Engineer: The surface our nanobody covers, on a bacterial transcriptional regulator, takes in two helices, a strand, nearby loops and the start of the chain.

The target is: MTERADVVTLTYLVYDSSLESEVMEFLSDFEIRHFTQWLDILGKGGHSEPRLNSHTWPGTNHVVAILADKATEDHLYTLVAHVRKKTPGVGIKAFTVPVLRHS

The starting binder is: QVQLVESGGGLVQAGGSLRLSCAASGYDISEHFTGWYRQAPGKERELVAGIAPKKGREYYADSVKGRFTISRDNAKNTVYLQMNSLKPEDTAVYYCAAIGSYPPYSSYWGQGTQVTVSS

Predicted starting complex, target first:
């Protein structure tokens, strides 16, 4: 049985530019081939992870934005957990917003 | 036409083991992502483990890491989930899925297999 999900969310993945290769490898592994990316953006965080906050977002961040169904959204949060475990202390964060309409 | 058929579910006592199988047809599991997901009553479906195309990098949810192992047999086009040290909280319907990458979203799901872990 095949099911196509029509309900989507927009997830932003904000990460230290040093993680670019690992993020791209994950997206490729999970076949997430369509996203919008911003390179070398600046940010100031008030709170990253509870114990690593405020230092996580200086200067050289990248952002990807992915319009995705629930399964893909869950994969992006798996990526965040995976990276935090593998490279503790390097900034990566995701947040998701509801999408009321898209084309 | 993509089809996925899960098998191997059942009732097992806590601490026991089960091996789930996902027989895939209509796509090559060595060239596409395949994942195991689970859904307990009243909860959202969650990824348990995934295996990437080609090199077969493995991904695990934190709740199962060290206890579950995903693997595949490319010759049989079958993906497996070995579940060891089972806990009652692992009780769920387990699904395998091939998640499509074309916008806006296409994915193929099996019918699911029930795993029940008694204390």
């Amino acid at each position: 049985m095949t099911e196509r999900a029509d309900v989507v969310t927009l997830t932003y993945l904000v990460y230290d530019s040093s993680l670019e290769s690992e993020v791209m490898e994950f997206l490729s592994d999970f076949e997430i081939r369509h996203f919008t990316q911003w390179l070398d953006i600046l940010g100031k965080g008030g709170h990253s992870e509870p114990r690593l906050n405020s230092h996580t977002w200086p200067g050289t961040n990248h952002v990807v934005a992915i319009l995705a169904d629930k399964a893909t959204e869950d994969h992006l949060y798996t990526l965040v957990a995976h990276v935090r475990k593998k490279t503790p202390g390097v900034g990566i964060k995701a947040f998701t917003v509801p999408v009321l309409r898209h084309s | 036409q993509v089809q996925l058929v899960e098998s191997g579910g059942g009732l097992v006592q806590a601490g026991g083991s089960l091996r789930l199988s996902c027989a895939a047809s209509g796509y090559d599991i060595s060239e596409h992502f395949t994942g195991w997901y689970r859904q307990a009553p009243g909860k959202e479906r969650e990824l348990v483990a995934g295996i990437a195309p080609k090199k077969g990098r493995e991904y695990y949810a934190d709740s199962v890491k060290g206890r579950f192992t995903i693997s595949r047999d490319n010759a049989k086009n079958t993906v497996y989930l070995q579940m060891n040290s089972l806990k009652p909280e692992d009780t769920a319907v387990y699904y395998c899925a091939a998640i499509g990458s074309y916008p806006p979203y296409s994915s193929y799901w099996g019918q699911g297999t029930q795993v029940t872990v008694s204390s």

Analyst: Numbering runs sequentially along each chain, without an antibody scheme. Every structure and every effect on binding here is computed, not measured.

Engineer: Take the binder's Tyr59→Phe with Tyr105→Asn. In CDR2, Tyr59 lies against target Phe26, Asp29 and Phe30, hydrogen-bonding to Asp29. In CDR3, Tyr105 touches target Val8, Leu67 and Ala68. Keep, cut, or indifferent?

Analyst: Cut; predicted binding worsens. Phe59 lacks the hydroxyl for Asp29, while Asn105 finds target backbone bonds but leaves Val8. Either loss could be responsible.

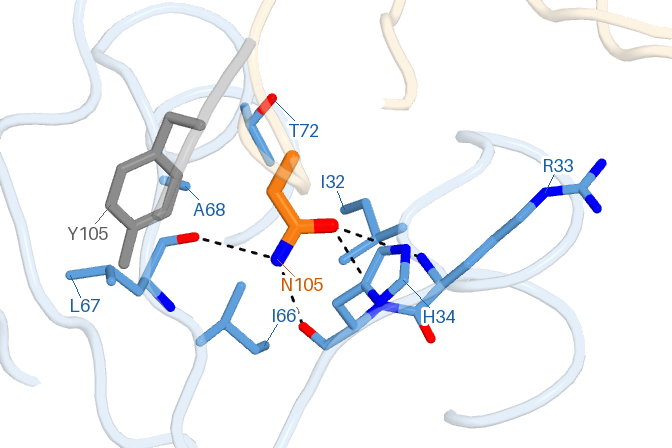
Tyr105→Asn near target Arg33, His34 and Leu67, with the old side chain gray, the new orange and target residues blue. Throughout, dashed lines are the polar contacts of just the one model drawn; the discussion ignores those that don't recur across predictions.

Engineer: Is Pro103→Ala with Tyr108→Lys a downgrade from the incumbent, our best design so far? These CDR3 residues rest on target His34 and Thr2, respectively.

Analyst: No, a lateral move in the predictions. Ala103 makes no stable contact and Lys108 only grazes target Glu3, so both original contacts look dispensable.

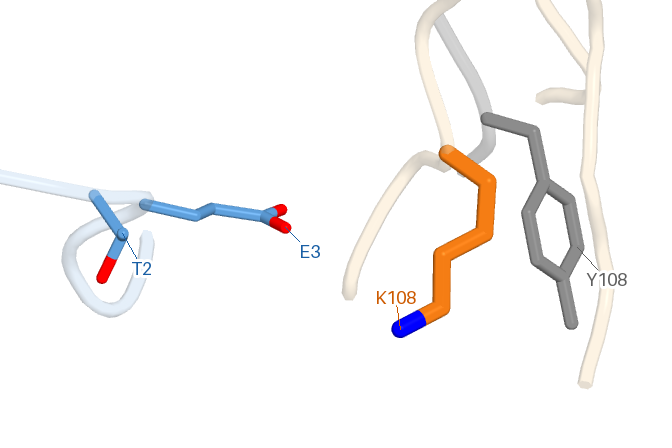
Tyr108→Lys beside target Thr2 and Glu3.

Engineer: Can Pro53→Ala with Pro103→Asn be regarded as beneficial? Pro53, in CDR2, sits against target Asp29, and Pro103 against His34.

Analyst: No, the modelled effect is inconsequential. Ala53 brushes target Asp29 and Glu31, and Asn103 has no steady partner. Binder Pro104 takes over His34, perhaps compensating.

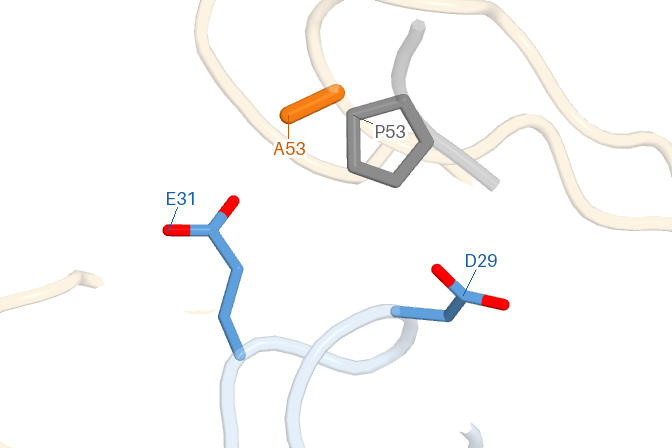
Pro53→Ala beside target Asp29 and Glu31.

Engineer: What is the impact of Ala52→Asp, Arg57→Pro and Tyr59→Phe? All three CDR2 residues touch target Asp29, and Arg57 forms salt bridges with both it and Glu25.

Analyst: Predicted binding strength falls sharply, and no reliable pose emerges. Removing a positive charge and adding a negative one beside an acidic helix is a plausible cause, though proline could also distort the loop.

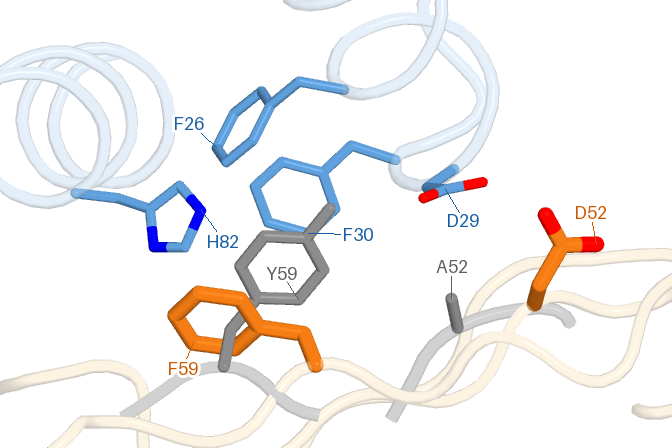
Tyr59→Phe and Ala52→Asp near target Phe26, Asp29 and Phe30.

Engineer: Give me a call on Ala52→Arg with Arg57→Leu, at those same positions facing target Asp29 and Glu25.

Analyst: Cut; computed binding worsens, and the placement is uncertain. Leucine cannot form salt bridges, and arginine may be too bulky for position 52. Moving the charge there does not appear to replace Arg57.

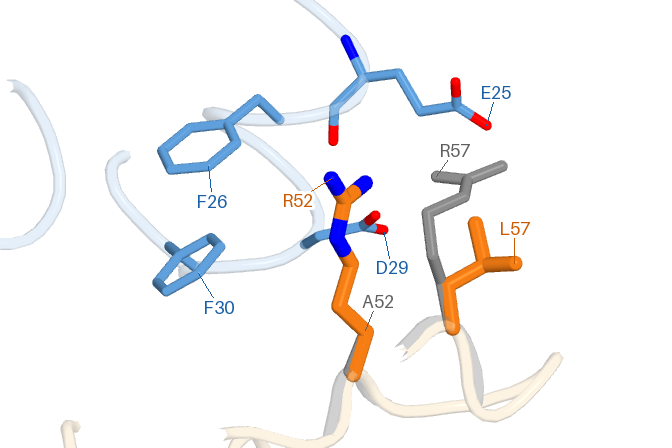
Ala52→Arg and Arg57→Leu overlaid on the earlier pose, near target Glu25 and Asp29.

Engineer: Is the candidate with His32→Tyr, Tyr105→Pro and Ser107→Thr a downgrade? His32, in CDR1, hydrogen-bonds to target Glu31. Tyr105 bonds to Leu67's backbone, and Ser107 skims Thr2 and Glu3.

Analyst: Yes, a large predicted downgrade, with no trustworthy pose. Proline has no backbone NH to offer the target strand, and tyrosine may not reproduce the histidine's bond, but the three mutations cannot be separated.

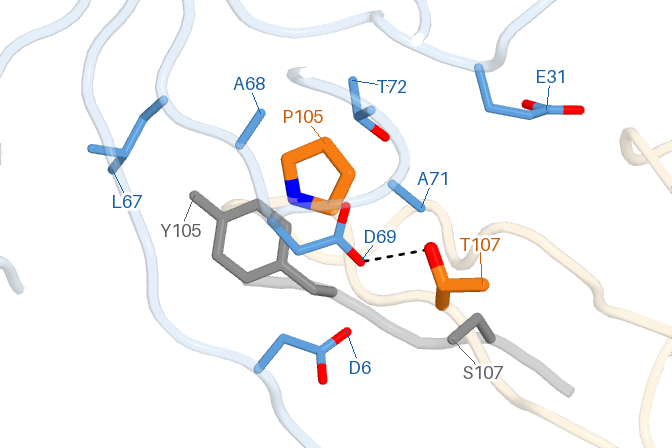
Tyr105→Pro and Ser107→Thr near target Leu67, Ala68 and Asp69.

Engineer: Does Ala52→Gln with Ser107→Asp help engagement? Ala52 is against target Asp29, and Ser107 lightly meets the target's N-terminus.

Analyst: No, it is expected to be strongly detrimental, and the binder finds no convincing position. Glutamine may crowd the helix, or aspartate may be repelled by target Glu3 and Asp69.

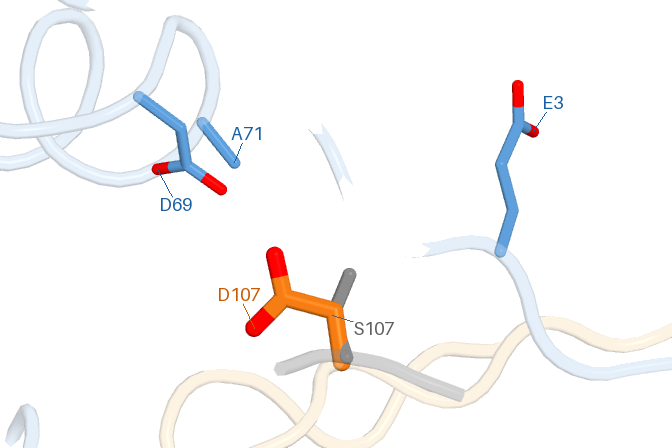
Ser107→Asp overlaid on the earlier pose, near target Glu3, Asp69 and Ala71.

Engineer: Identify the impact of Tyr105→Thr alone, replacing the ring against target Val8, Leu67 and Ala68.

Analyst: Predicted binding strength is essentially unaffected. Thr105 retains only Ala68, while binder Pro104 picks up target His102. The aromatic ring seems unnecessary.

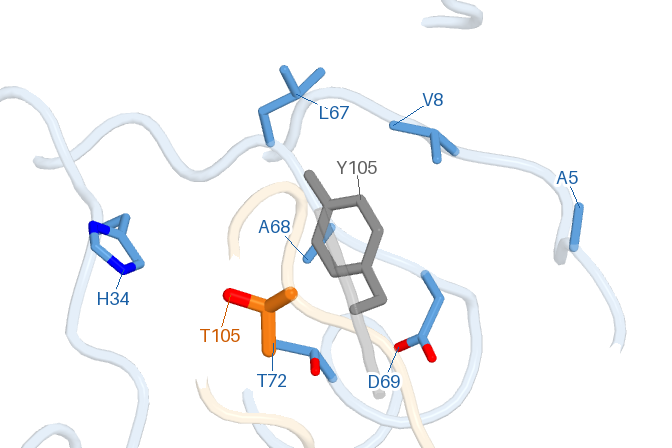
Tyr105→Thr among target Val8, Leu67 and Ala68.

Engineer: Keep or cut Phe33→Trp with Tyr59→Ile? Phe33, in CDR1, meets target Phe30, Glu31 and His75, with a backbone bond to Glu31. Tyr59 bonds to Asp29.

Analyst: Cut; modelled binding worsens. The pose shifts, Trp33 loses Glu31, and Ile59 leaves Asp29 to sit against target Phe30 and Thr78. Both reach Phe30, so hydrophobic contact there probably cannot replace the lost hydrogen bonds.

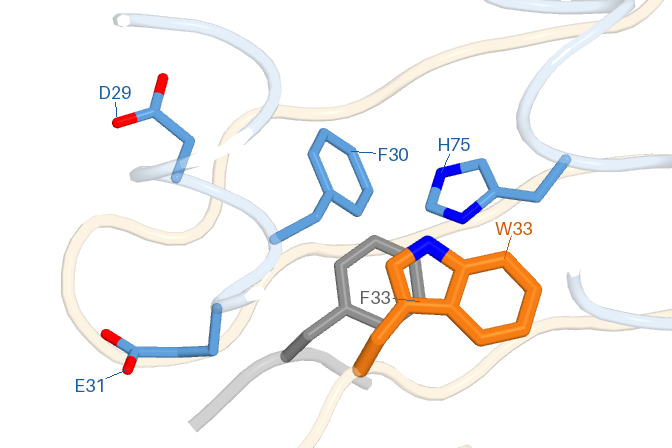
Phe33→Trp near target Phe30, Glu31 and His75.

Engineer: Is Gly100→Arg with Pro103→Glu a downgrade? In CDR3, Gly100 has no steady partner, and Pro103 touches target His34.

Analyst: No, a predicted upgrade, and this candidate becomes the incumbent. Neither new residue holds a contact with the target, so the contacts don't explain the gain.

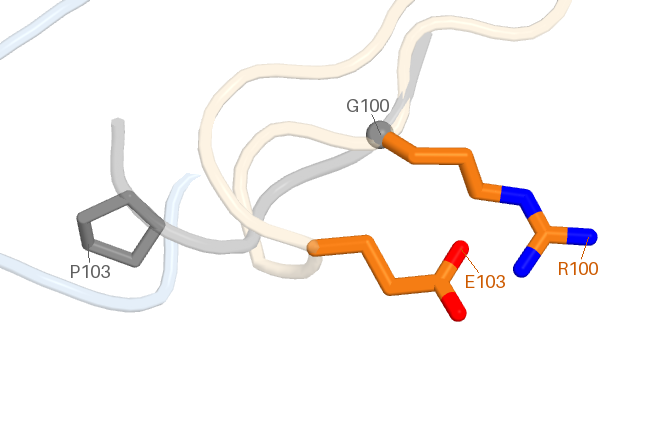
Pro103→Glu and Gly100→Arg, with no target residue close enough to draw.

Engineer: Are Glu103→Gly, Ser106→Ile and Ser107→Thr beneficial together? Glu103 has no regular contact, Ser106 grazes target Asp69, and Ser107 hydrogen-bonds to Asp69 and Glu3's backbone.

Analyst: Yes, highly beneficial by prediction, so all three carry forward. The pose shifts. Gly103 stays unengaged and Ile106 brushes target Val8 and Asp69. Thr107 bonds to Asp69 through both backbone and side chain, and rests on Ala71. Binder Ile99 now meets target Glu31, and binder Pro104 meets Val8. CDR3 may simply seat better, but no single mutation can take the credit.

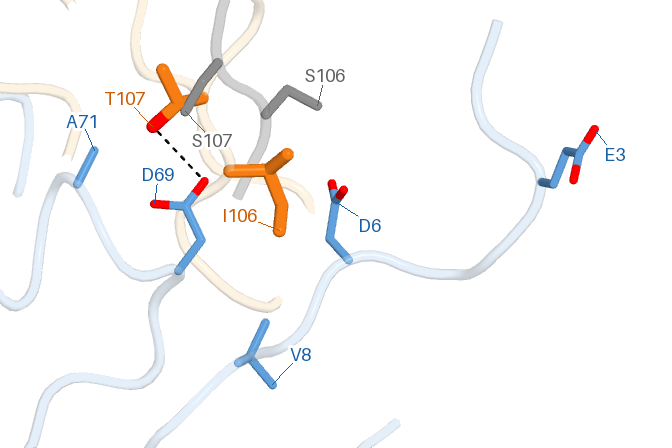
Ser107→Thr and Ser106→Ile near target Val8, Asp69 and Ala71.

Engineer: What do Ile99→Lys and Thr107→Ser do to binding strength? Ile99 lies on target Glu31, and Thr107 holds Asp69 and Ala71.

Analyst: Computed strength decreases greatly. The pose moves, Lys99 forms no salt bridge with Glu31, and Ser107 loses the Asp69 bonds. Branched side chains may brace this loop, and a nearby acid is no guarantee that lysine will pair.

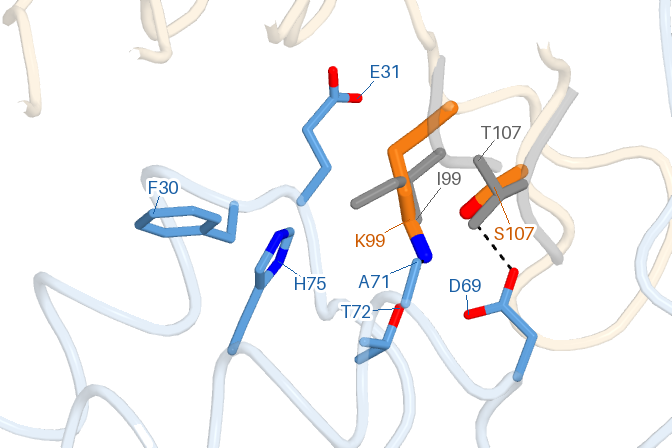
Ile99→Lys and Thr107→Ser near target Glu31, Asp69 and Ala71.

Engineer: Your call on Tyr105→Ile? In the incumbent, Tyr105 touches target Ile32 and Ala68, bonds to the backbone of Arg33 and His34, and pairs backbone to backbone with Leu67 and Asp69.

Analyst: Keep; predicted binding improves, making this the incumbent. Ile105 preserves the backbone pairing and the Ile32 and Ala68 contacts, and adds target Thr72. Binder Ser101 now bonds to Arg33's backbone. Isoleucine favors strand geometry and probably fills this spot well. Threonine, similarly branched but smaller and polar, only matched tyrosine in the earlier design.

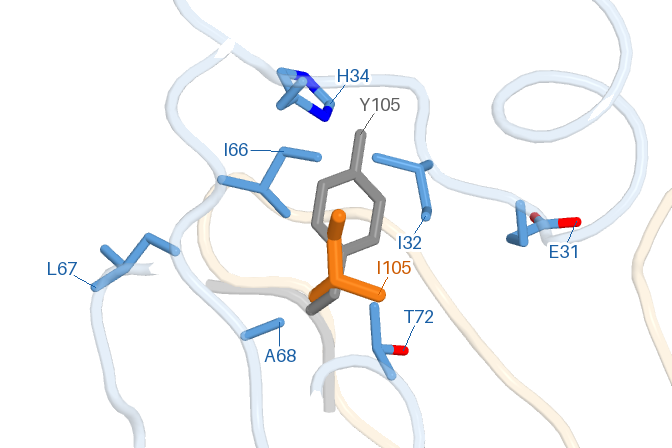
Tyr105→Ile among target Ile32, Ala68 and Thr72.

Engineer: Would Gly103→Pro be a downgrade? Gly103 only skims target His34, Leu67 and Ser103.

Analyst: No, a sideways step in the model, so glycine stays. Proline regains the His34 contact, which again seems to matter little.

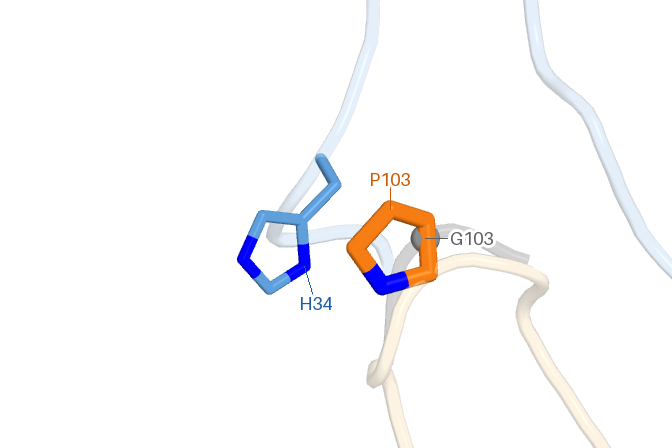
Gly103→Pro beside target His34.

Engineer: Can Arg100→Gly be regarded as beneficial? Arg100 makes only glancing contact with target Glu31.

Analyst: No, it is predicted to be detrimental. Gly100 has no stable contact, binder Ser101 loses its Glu31 contact and a bond to target His34, and Thr107 leaves Ala71. Arginine therefore appears to help indirectly, perhaps by restraining the loop or complementing an acidic surface.

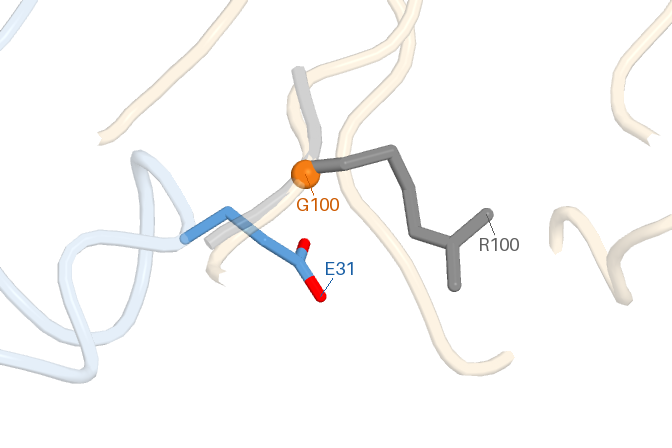
Arg100→Gly near target Glu31.

Engineer: Identify the impact of Phe33→Leu. Phe33 lies against target Phe30, with its backbone bonded to Glu31.

Analyst: Predicted binding strength drops steeply. Leu33 keeps both contacts, but binder Leu47 loses Phe30, Pro53 loses Asp29 and Thr107 loses Ala71. The phenyl ring's shape may set how the whole binder sits, which would also fit the shift seen in the tryptophan candidate.

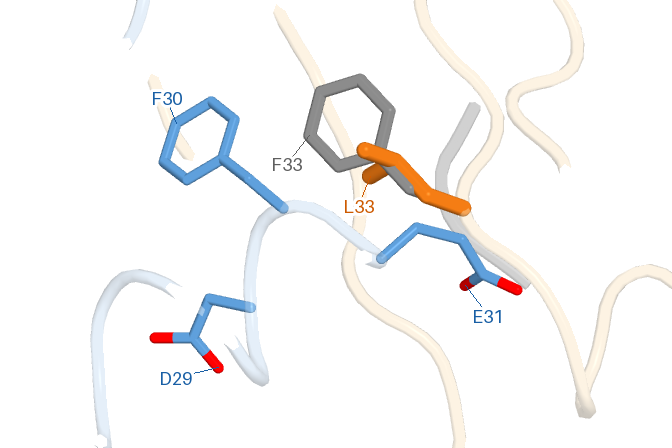
Phe33→Leu beside target Asp29, Phe30 and Glu31.

Engineer: Which design comes out best overall?

Analyst: The one carrying Gly100→Arg, Pro103→Gly, Tyr105→Ile, Ser106→Ile and Ser107→Thr, all in CDR3. It is predicted to bind far better than the start, with a confidently modelled interface.

Its sequence is: QVQLVESGGGLVQAGGSLRLSCAASGYDISEHFTGWYRQAPGKERELVAGIAPKKGREYYADSVKGRFTISRDNAKNTVYLQMNSLKPEDTAVYYCAAIRSYGPIITYWGQGTQVTVSS

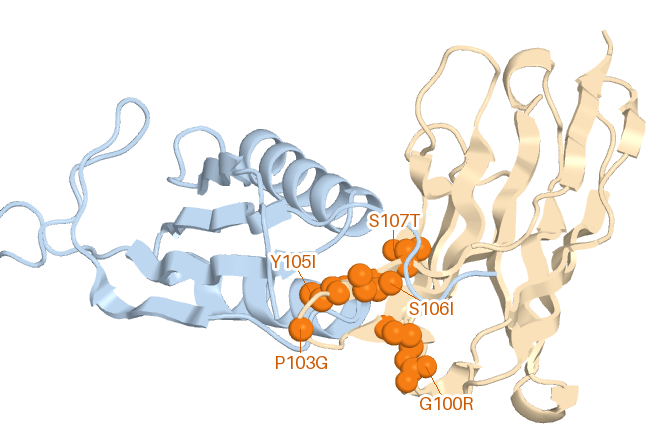
The whole final complex, target pale blue and binder pale orange, with side chains that differ from the start as orange spheres.

Engineer: So what does this target want from a binder?

Analyst: The predictions favor phenylalanine at binder position 33, against target Phe30. Facing the acidic helix with Glu25 and Asp29, they favor a small residue at 52, arginine at 57 and tyrosine at 59, though those were only changed in combinations. Framework Tyr37 and Leu47 also cover target His75 and Phe30, but were never varied.

In CDR3 they favor arginine at 100 and a branched hydrophobic residue at 105, whose backbone pairs with target Leu67 and Asp69. Ile99 on target Glu31 and Thr107 bonded to Asp69 also look worth keeping, again on combined evidence. Positions 53, 103 and 108 appear tolerant.

They argue against leucine at 33 and glycine at 100. Less certainly, they discourage bulk at 52, proline at 105, lysine at 99, and new negative charge beside the target's acidic residues.